An exposed phenylalanine at the end of a β-strand marked the binding site on the target, a transport-associated OB type 2 domain-containing protein from an unclassified Mycobacterium. A loop followed the strand, and a nearby helix carried an arginine. Every structure described here, and every gain, loss or tie in binding, was computed rather than measured.

Target sequence, possibly one domain of the protein: MVRPEAVTVTADPAGTAAVTSVSFLGAVSRVHIALPDGASVSAQMASSAARAFAPGDPVTVGIEPGGVLVTRP

Starting sequence of the 94-residue minibinder: MTITVTVNGNVSFIFELDDDVPITDEEADDYIDGVEVTADYIADQVDSDIKDDAKDEMKDLLKKVIDNKGTGKFTSESATKAFQKIVDKYLSKS

The two are predicted to dock like this:
């Protein structure tokens, strides 16, 4: 499980993921991304950072250390 | 309140305002900057020099929505419809 605040987004002309929409929530925003396999992910960031992204923008998605819950069998 | 801006049949920008929580002046500026991003995106879709006009119309509408938040003057539906009317006006020129 990945929390939206642990997801990083970098503008990347060679990126395989794309921004689908942007949600403005006030001081924070969420950038919604379609992954190449058809999955989607939301990245939460400061609204000033979210203004760099628009629908259709190619991006690379990353995960900050400590933002992933790892379950063991 | 949720304002959903649809461009070319796709939801592209969403503005979420909490009707029960006052918006600070700094937060209002953040929403207004989001409207400027939205207007820039619309201008790029029509390949025209409309971005200043679209920005002004959408900013004025957003300020009215913020000023009347919590009064019942705007709902998610009515605010969305008003924003969509501006979007459709500028997109219909292409």

The binder's second strand paired with the target's strand, forming backbone hydrogen bonds to Val22 and to that phenylalanine, Phe24. Its first helix lay across the target's Leu25–Gly26 loop and reached Arg51 and Pro55. All substitutions were made in the binder, each mutant being built on and compared with the best design so far, the incumbent.

## Mutant 1: Phe15Arg

The Phe15Arg mutant was predicted to be a far worse binder than the incumbent. Phe15, on the binder's pairing strand, had packed against the target's Phe24, whereas with arginine no reliable complex emerged. A flexible, charged side chain was probably a poor partner for that nonpolar ring.

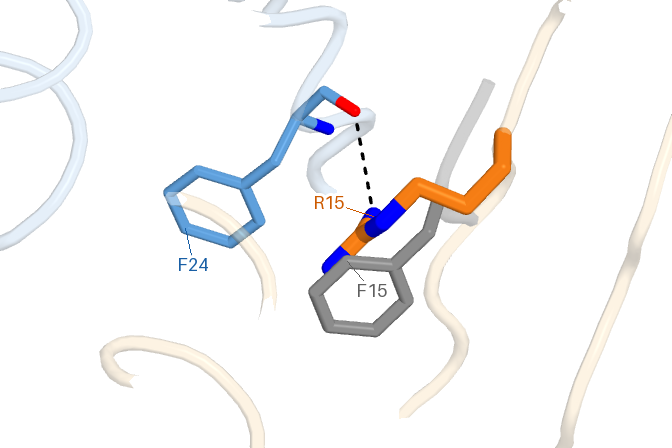
Phe15Arg beside the target's Phe24, with the old side chain in gray, the new one in orange and the target in blue. Each close-up shows one of several predicted models, with close polar atoms joined by dashes; the text goes by what most predictions agree on, which may be fewer bonds.

## Mutant 2: Phe15Leu/Asp30Asn

Modelling estimated that Phe15Leu/Asp30Asn greatly diminished binding. Besides shrinking the side chain facing the target's Phe24, it neutralized Asp30 of the binder's first helix, which had touched the target's Gly26 and Ser47 and formed a salt bridge with Arg51. The mutant could not be placed with confidence, and this comparison could not separate the two effects.

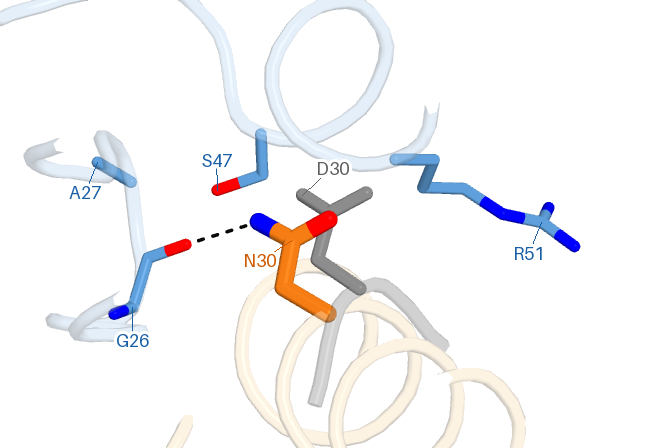
Asp30Asn near the target's Gly26, Ala27, Ser47 and Arg51.

## Mutant 3: Ser12Met/Tyr41Val

Ser12Met/Tyr41Val appeared to leave predicted affinity much lower. The binder's Ser12 had hydrogen-bonded through its backbone to the target's Val22, and both it and the helical Tyr41 had rested on the target's Pro55. No dependable binding mode remained. Methionine may have crowded this corner, or valine may have been too short to cover the proline.

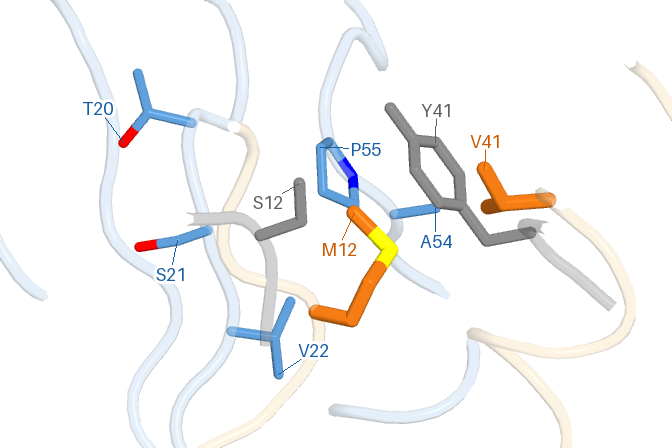
Ser12Met/Tyr41Val laid onto the earlier pose, near the target's Val22, Ala54 and Pro55.

## Mutant 4: Gly34Thr

Gly34Thr was expected to bind far less tightly than the incumbent. Gly34, in the binder's first helix, had only grazed the target's Phe24, yet threonine left the pose uncertain. The absence of a side chain may have been what gave the target's ring room to lie against the helix.

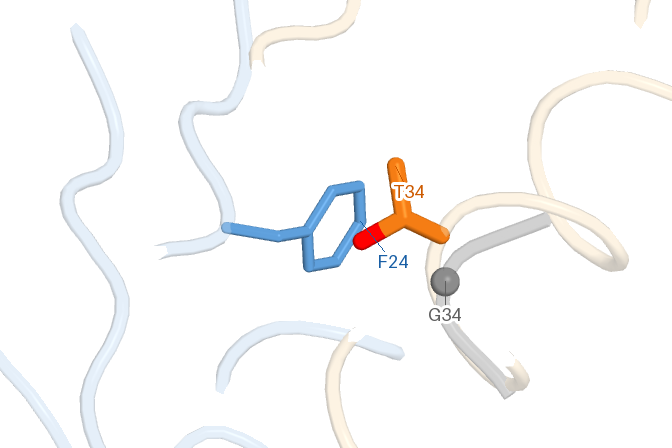
Gly34Thr laid onto the earlier pose, beside the target's Phe24.

## Mutant 5: Glu16Thr/Tyr31Lys

Against this target, Glu16Thr/Tyr31Lys was computed to be a much poorer binder, with no trustworthy pose. The binder's Glu16 had made a backbone hydrogen bond to the target's Phe24 and touched Leu25. Tyr31 had packed on the target's Phe24, Leu25 and Gly26 and hydrogen-bonded to the loop backbone. Losing that broad ring was a plausible cause, although neither substitution was tested alone.

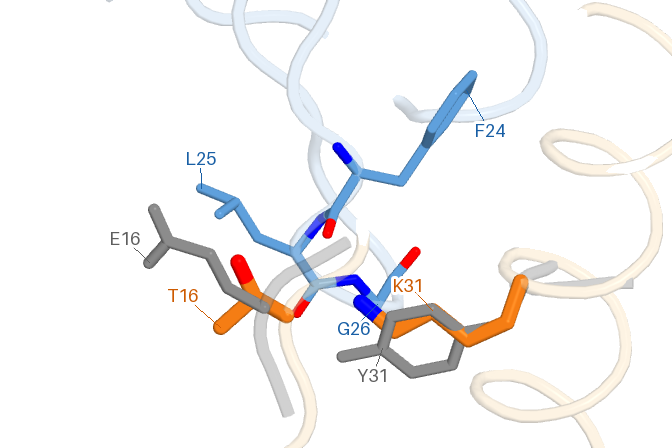
Glu16Thr/Tyr31Lys laid onto the earlier pose, by the target's Phe24, Leu25 and Gly26.

## Mutant 6: Val11Tyr

The model estimated that Val11Tyr did not appreciably change binding. On the binder's pairing strand, valine had merely brushed the target's Thr20 and Ser21, while tyrosine lay against Thr20, Pro55 and Gly56. The added contact brought no evident benefit, perhaps because it was peripheral, and the starting design remained the incumbent.

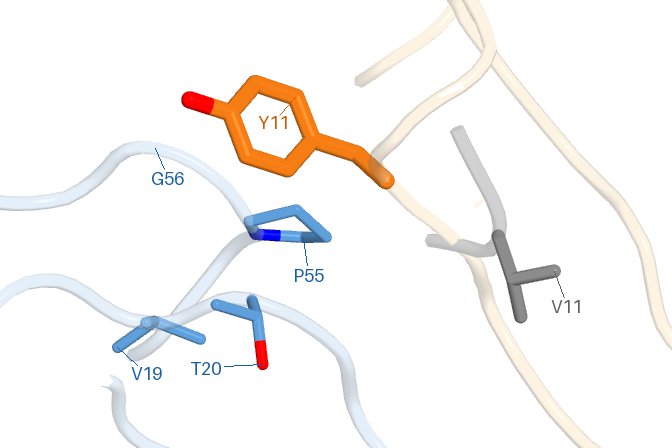
Val11Tyr near the target's Thr20, Pro55 and Gly56, with the old binder laid onto the new pose.

## Mutant 7: Asp30Asn

Asp30Asn seemed to leave computed affinity higher, and it was carried forward. Asparagine gave up the salt bridge to the target's Arg51 but stayed against Gly26 and Ser47 and gained a hydrogen bond to the Gly26 backbone. The binder's Glu27 also settled on the target's Gly26 and Ala27. An amide can donate hydrogen bonds, unlike a carboxylate, which may have suited this loop. In hindsight, Phe15Leu was the likely liability in mutant 2.

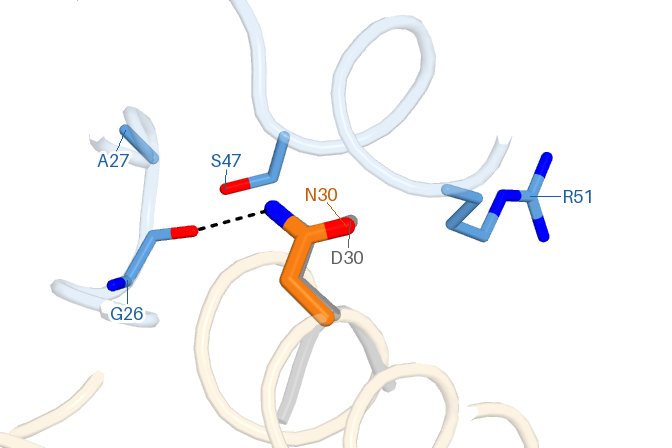
Asp30Asn among the target's Gly26, Ala27, Ser47 and Arg51.

## Mutant 8: Asp33Leu/Lys51Tyr

Asp33Leu/Lys51Tyr was predicted to bind more tightly and became the incumbent. Asp33, in the binder's first helix, had formed a salt bridge with the target's Arg51. Leucine instead packed against Arg51 and Ser47, plausibly exploiting the nonpolar stem of the arginine. The binder's Tyr41 also reached the target's Ala54. Binder position 51, in the second helix, made no lasting target contact as either residue, but its contribution could not be excluded.

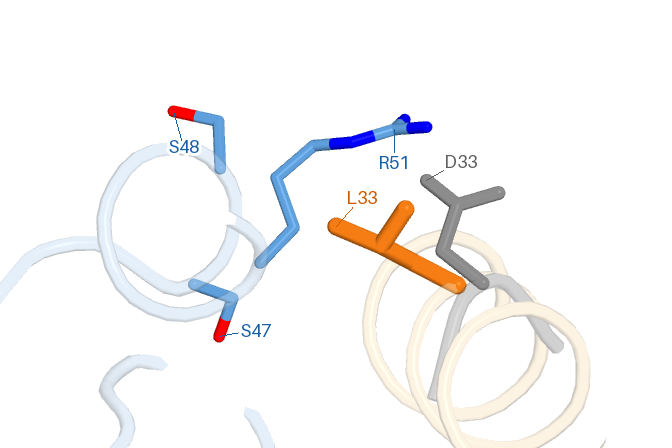
Asp33Leu beside the target's Ser47, Ser48 and Arg51.

## Mutant 9: Phe15Met

Phe15Met was modelled as a far worse binder than the incumbent. The packing of the binder's phenylalanine on the target's Phe24 gave way to an unresolved pose. Arginine, leucine and methionine had now all fared badly here, suggesting that hydrophobicity was not enough and that the flat, rigid ring mattered.

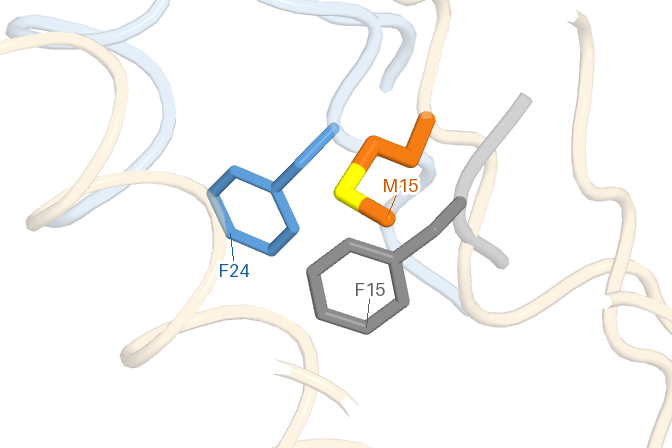
Phe15Met next to the target's Phe24.

## Mutant 10: Ile14Thr

By the model's estimate, Ile14Thr sharply diminished binding. Like isoleucine, threonine on the binder's strand made backbone hydrogen bonds to the target's Val22 and Phe24 and packed on Ser23. Elsewhere, the binder's Val11 gained contact with the target's Pro55 and Tyr41 left Ala54. These shifts did not explain so large a loss, though the smaller, polar side chain may have shielded the paired strands less well.

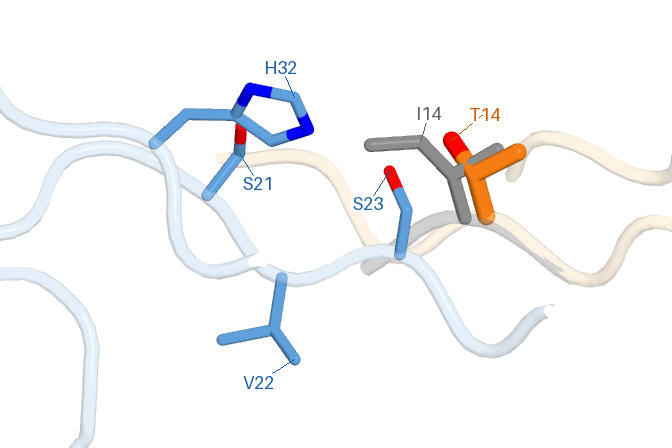
Ile14Thr with the target's Ser21, Val22, Ser23 and His32.

## Mutant 11: Asn30Gln

Asn30Gln appeared to leave modelled affinity lower. The longer amide still touched the target's Gly26 and Ser47, but it hydrogen-bonded to Arg51 instead of the Gly26 backbone. Both aspartate and glutamine thus engaged the arginine and ranked below asparagine, implying that the loop backbone was the better partner for this position.

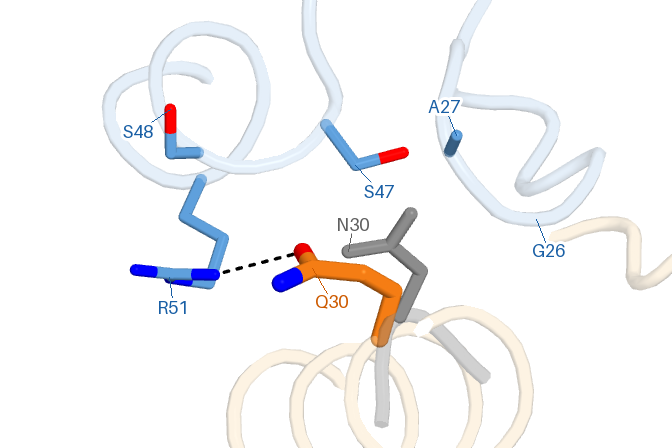
Asn30Gln between the target's Gly26, Ser47 and Arg51.

## Mutant 12: Glu16Lys

Taken alone, Glu16Lys was expected to bind about as tightly as the incumbent, and it was not retained. Lysine preserved the backbone hydrogen bond to the target's Phe24 and the packing on Leu25. Tolerance of a charge reversal suggested that this strand position worked mainly through its backbone.

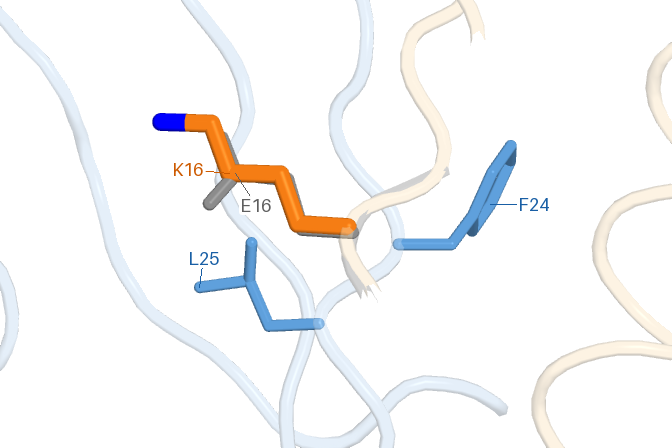
Glu16Lys alongside the target's Phe24 and Leu25.

## Mutant 13: Glu27Leu

The Glu27Leu mutant was predicted to be a worse binder. Glutamate, early in the binder's first helix, had touched the target's Gly26, and leucine touched Ala27 as well, while the binder's Tyr41 lost contact with the target's Ala54. The contacts gave no clear explanation. Possibly this rim of the interface was too exposed to reward a hydrophobic residue.

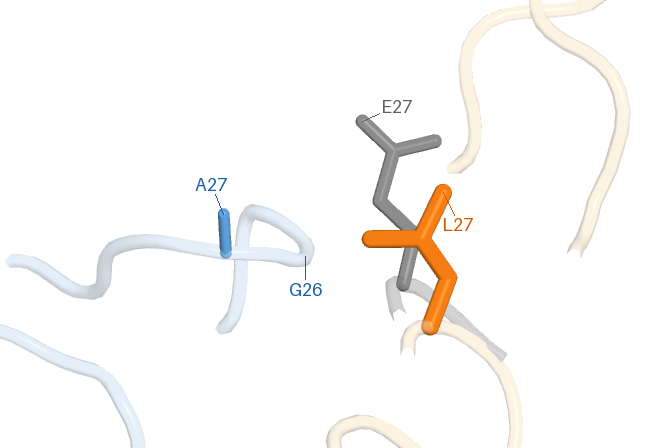
Glu27Leu against the target's Gly26 and Ala27.

## Mutant 14: Val37Ala

The model estimated that Val37Ala boosted binding, making this mutant the incumbent. Valine, in the binder's first helix, had packed on the target's Phe24 and Arg51, which alanine scarcely reached. The binder's Leu33 now met the target's Ser48, Glu36 met Arg51, and Tyr31 gained a hydrogen bond to the Gly26 backbone, although Phe13 left Phe24 and Tyr41 left Ala54. The smaller, helix-favoring residue probably let the helix seat better.

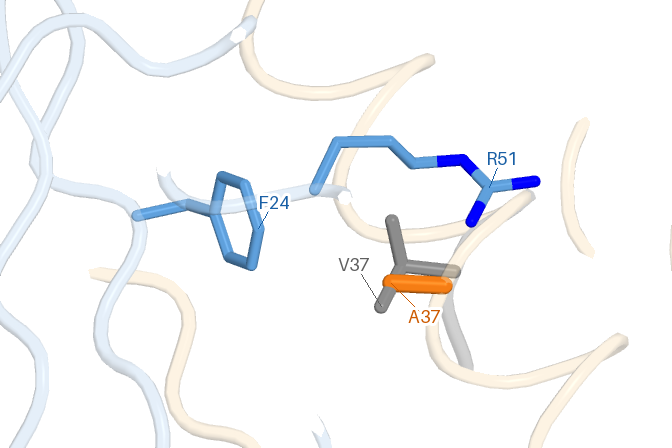
Val37Ala facing the target's Phe24 and Arg51.

## Mutant 15: Glu16Asp/Tyr41His

Glu16Asp/Tyr41His seemed to leave predicted affinity where it was, so neither substitution was kept. Aspartate lost contact with the target's Leu25 but held the backbone bond to Phe24. Histidine packed on the target's Pro55 as tyrosine had, suggesting that a smaller ring could serve there.

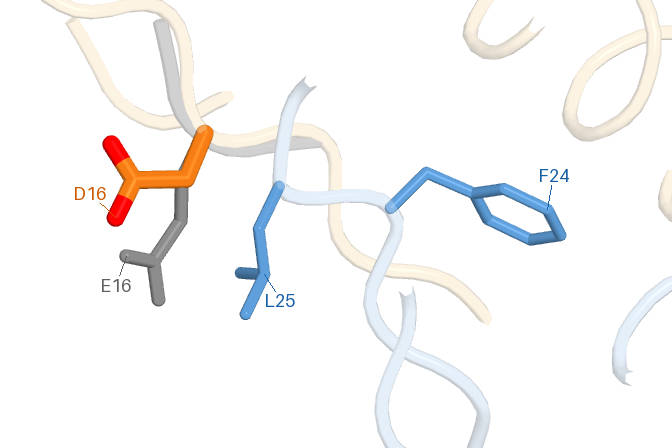
Glu16Asp near the target's Phe24 and Leu25.

## Mutant 16: Val11Gly

Val11Gly was computed to bind much less tightly than the incumbent. Valine had lightly touched the target's Thr20 and Ser21, glycine grazed Thr20 and Pro55, and the binder's Glu36 lost its packing on the target's Arg51. Such modest changes hardly accounted for the result. Valine and the tolerated tyrosine both favor β-structure, so glycine may have loosened the pairing strand itself.

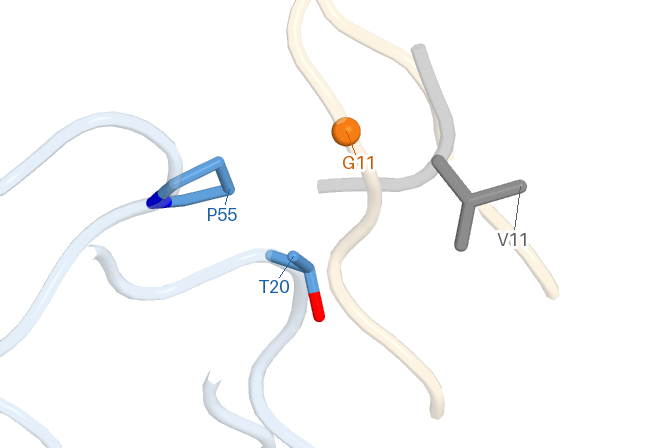
Val11Gly near the target's Thr20 and Pro55, with the old binder laid onto the new pose.

## Mutant 17: Thr24Ser

Thr24Ser was predicted to be about as good a binder as the incumbent, which stayed in place. This position lay in a binder loop and had no persistent target contact before or after, so removing a methyl group presumably mattered little.

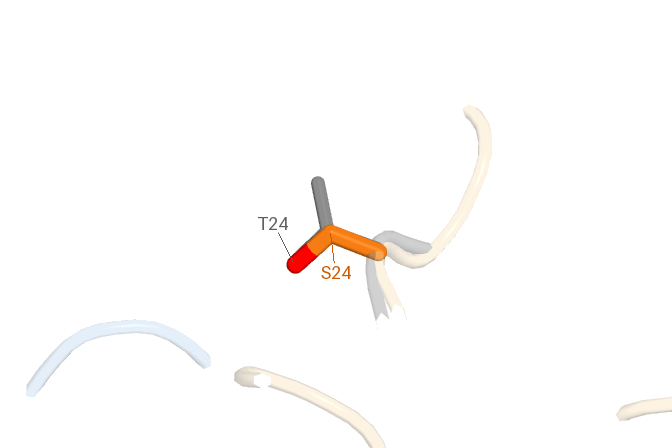
Thr24Ser, with no target residue close enough to be drawn.

## Mutant 18: Glu16Leu

Modelling indicated that Glu16Leu left binding essentially unchanged, and it was not adopted. Leucine kept the backbone bond to the target's Phe24 but no longer packed on Leu25. The binder's Tyr31 also lost its hydrogen bonds to the target's Leu25 and Gly26, hinting that its packing counted for more than those bonds.

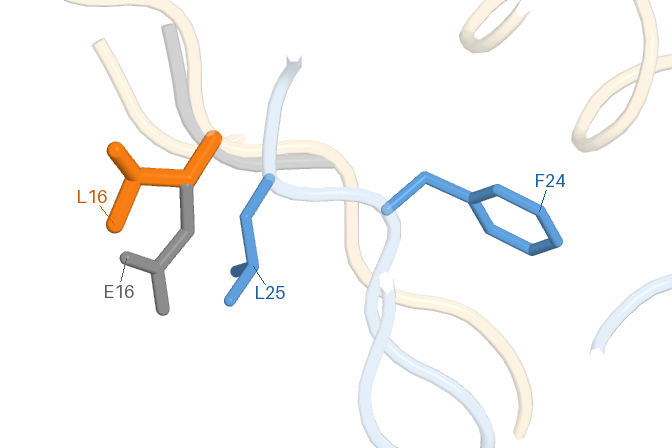
Glu16Leu by the target's Phe24 and Leu25.

## The final design

The best design was mutant 14, which carried Asp30Asn/Asp33Leu/Val37Ala/Lys51Tyr. It was predicted to bind far better than the starting design, with a confidently modelled interface.

Final sequence: MTITVTVNGNVSFIFELDDDVPITDEEADNYILGVEATADYIADQVDSDIYDDAKDEMKDLLKKVIDNKGTGKFTSESATKAFQKIVDKYLSKS

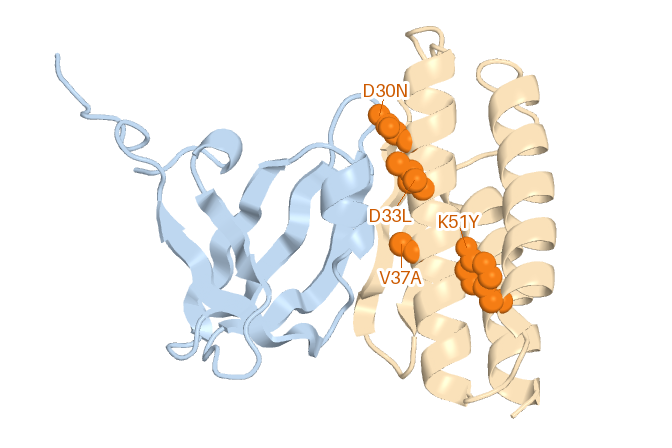
The final complex, with the target in pale blue, the binder in pale orange and the side chains that differ from the start as orange spheres.

## What the target wanted

The predictions favored a stable binder strand whose backbone, at positions 12, 14 and 16, paired with the target's Val22 and Phe24. Along it, they favored a strand-forming residue over glycine at 11, isoleucine over threonine at 14, and phenylalanine at 15, even though Phe15 was not among the final model's main contacts. Position 16 accepted acidic, basic and nonpolar side chains.

On the binder's helix, the predictions favored small residues facing the target's Phe24, namely Gly34 and Ala37, and a short amide, Asn30, bonded to the target's Gly26 backbone. Evidence from double mutants, and therefore less certain, supported Tyr31 on the target's loop, Leu33 against its Ser47, Ser48 and Arg51, and a ring at binder position 41 over its Pro55. The target's Arg51 still found acidic partners in the final model, but these were the binder's Glu36 and Asp40, farther along the helix.

The changes to avoid were removing the ring at binder position 15, adding β-branched bulk at 34 or 37, lengthening the amide at 30 and placing leucine at 27. Extra contact alone did not reliably improve predicted binding, whereas making room and matching a hydrogen bond to the target's backbone appeared to.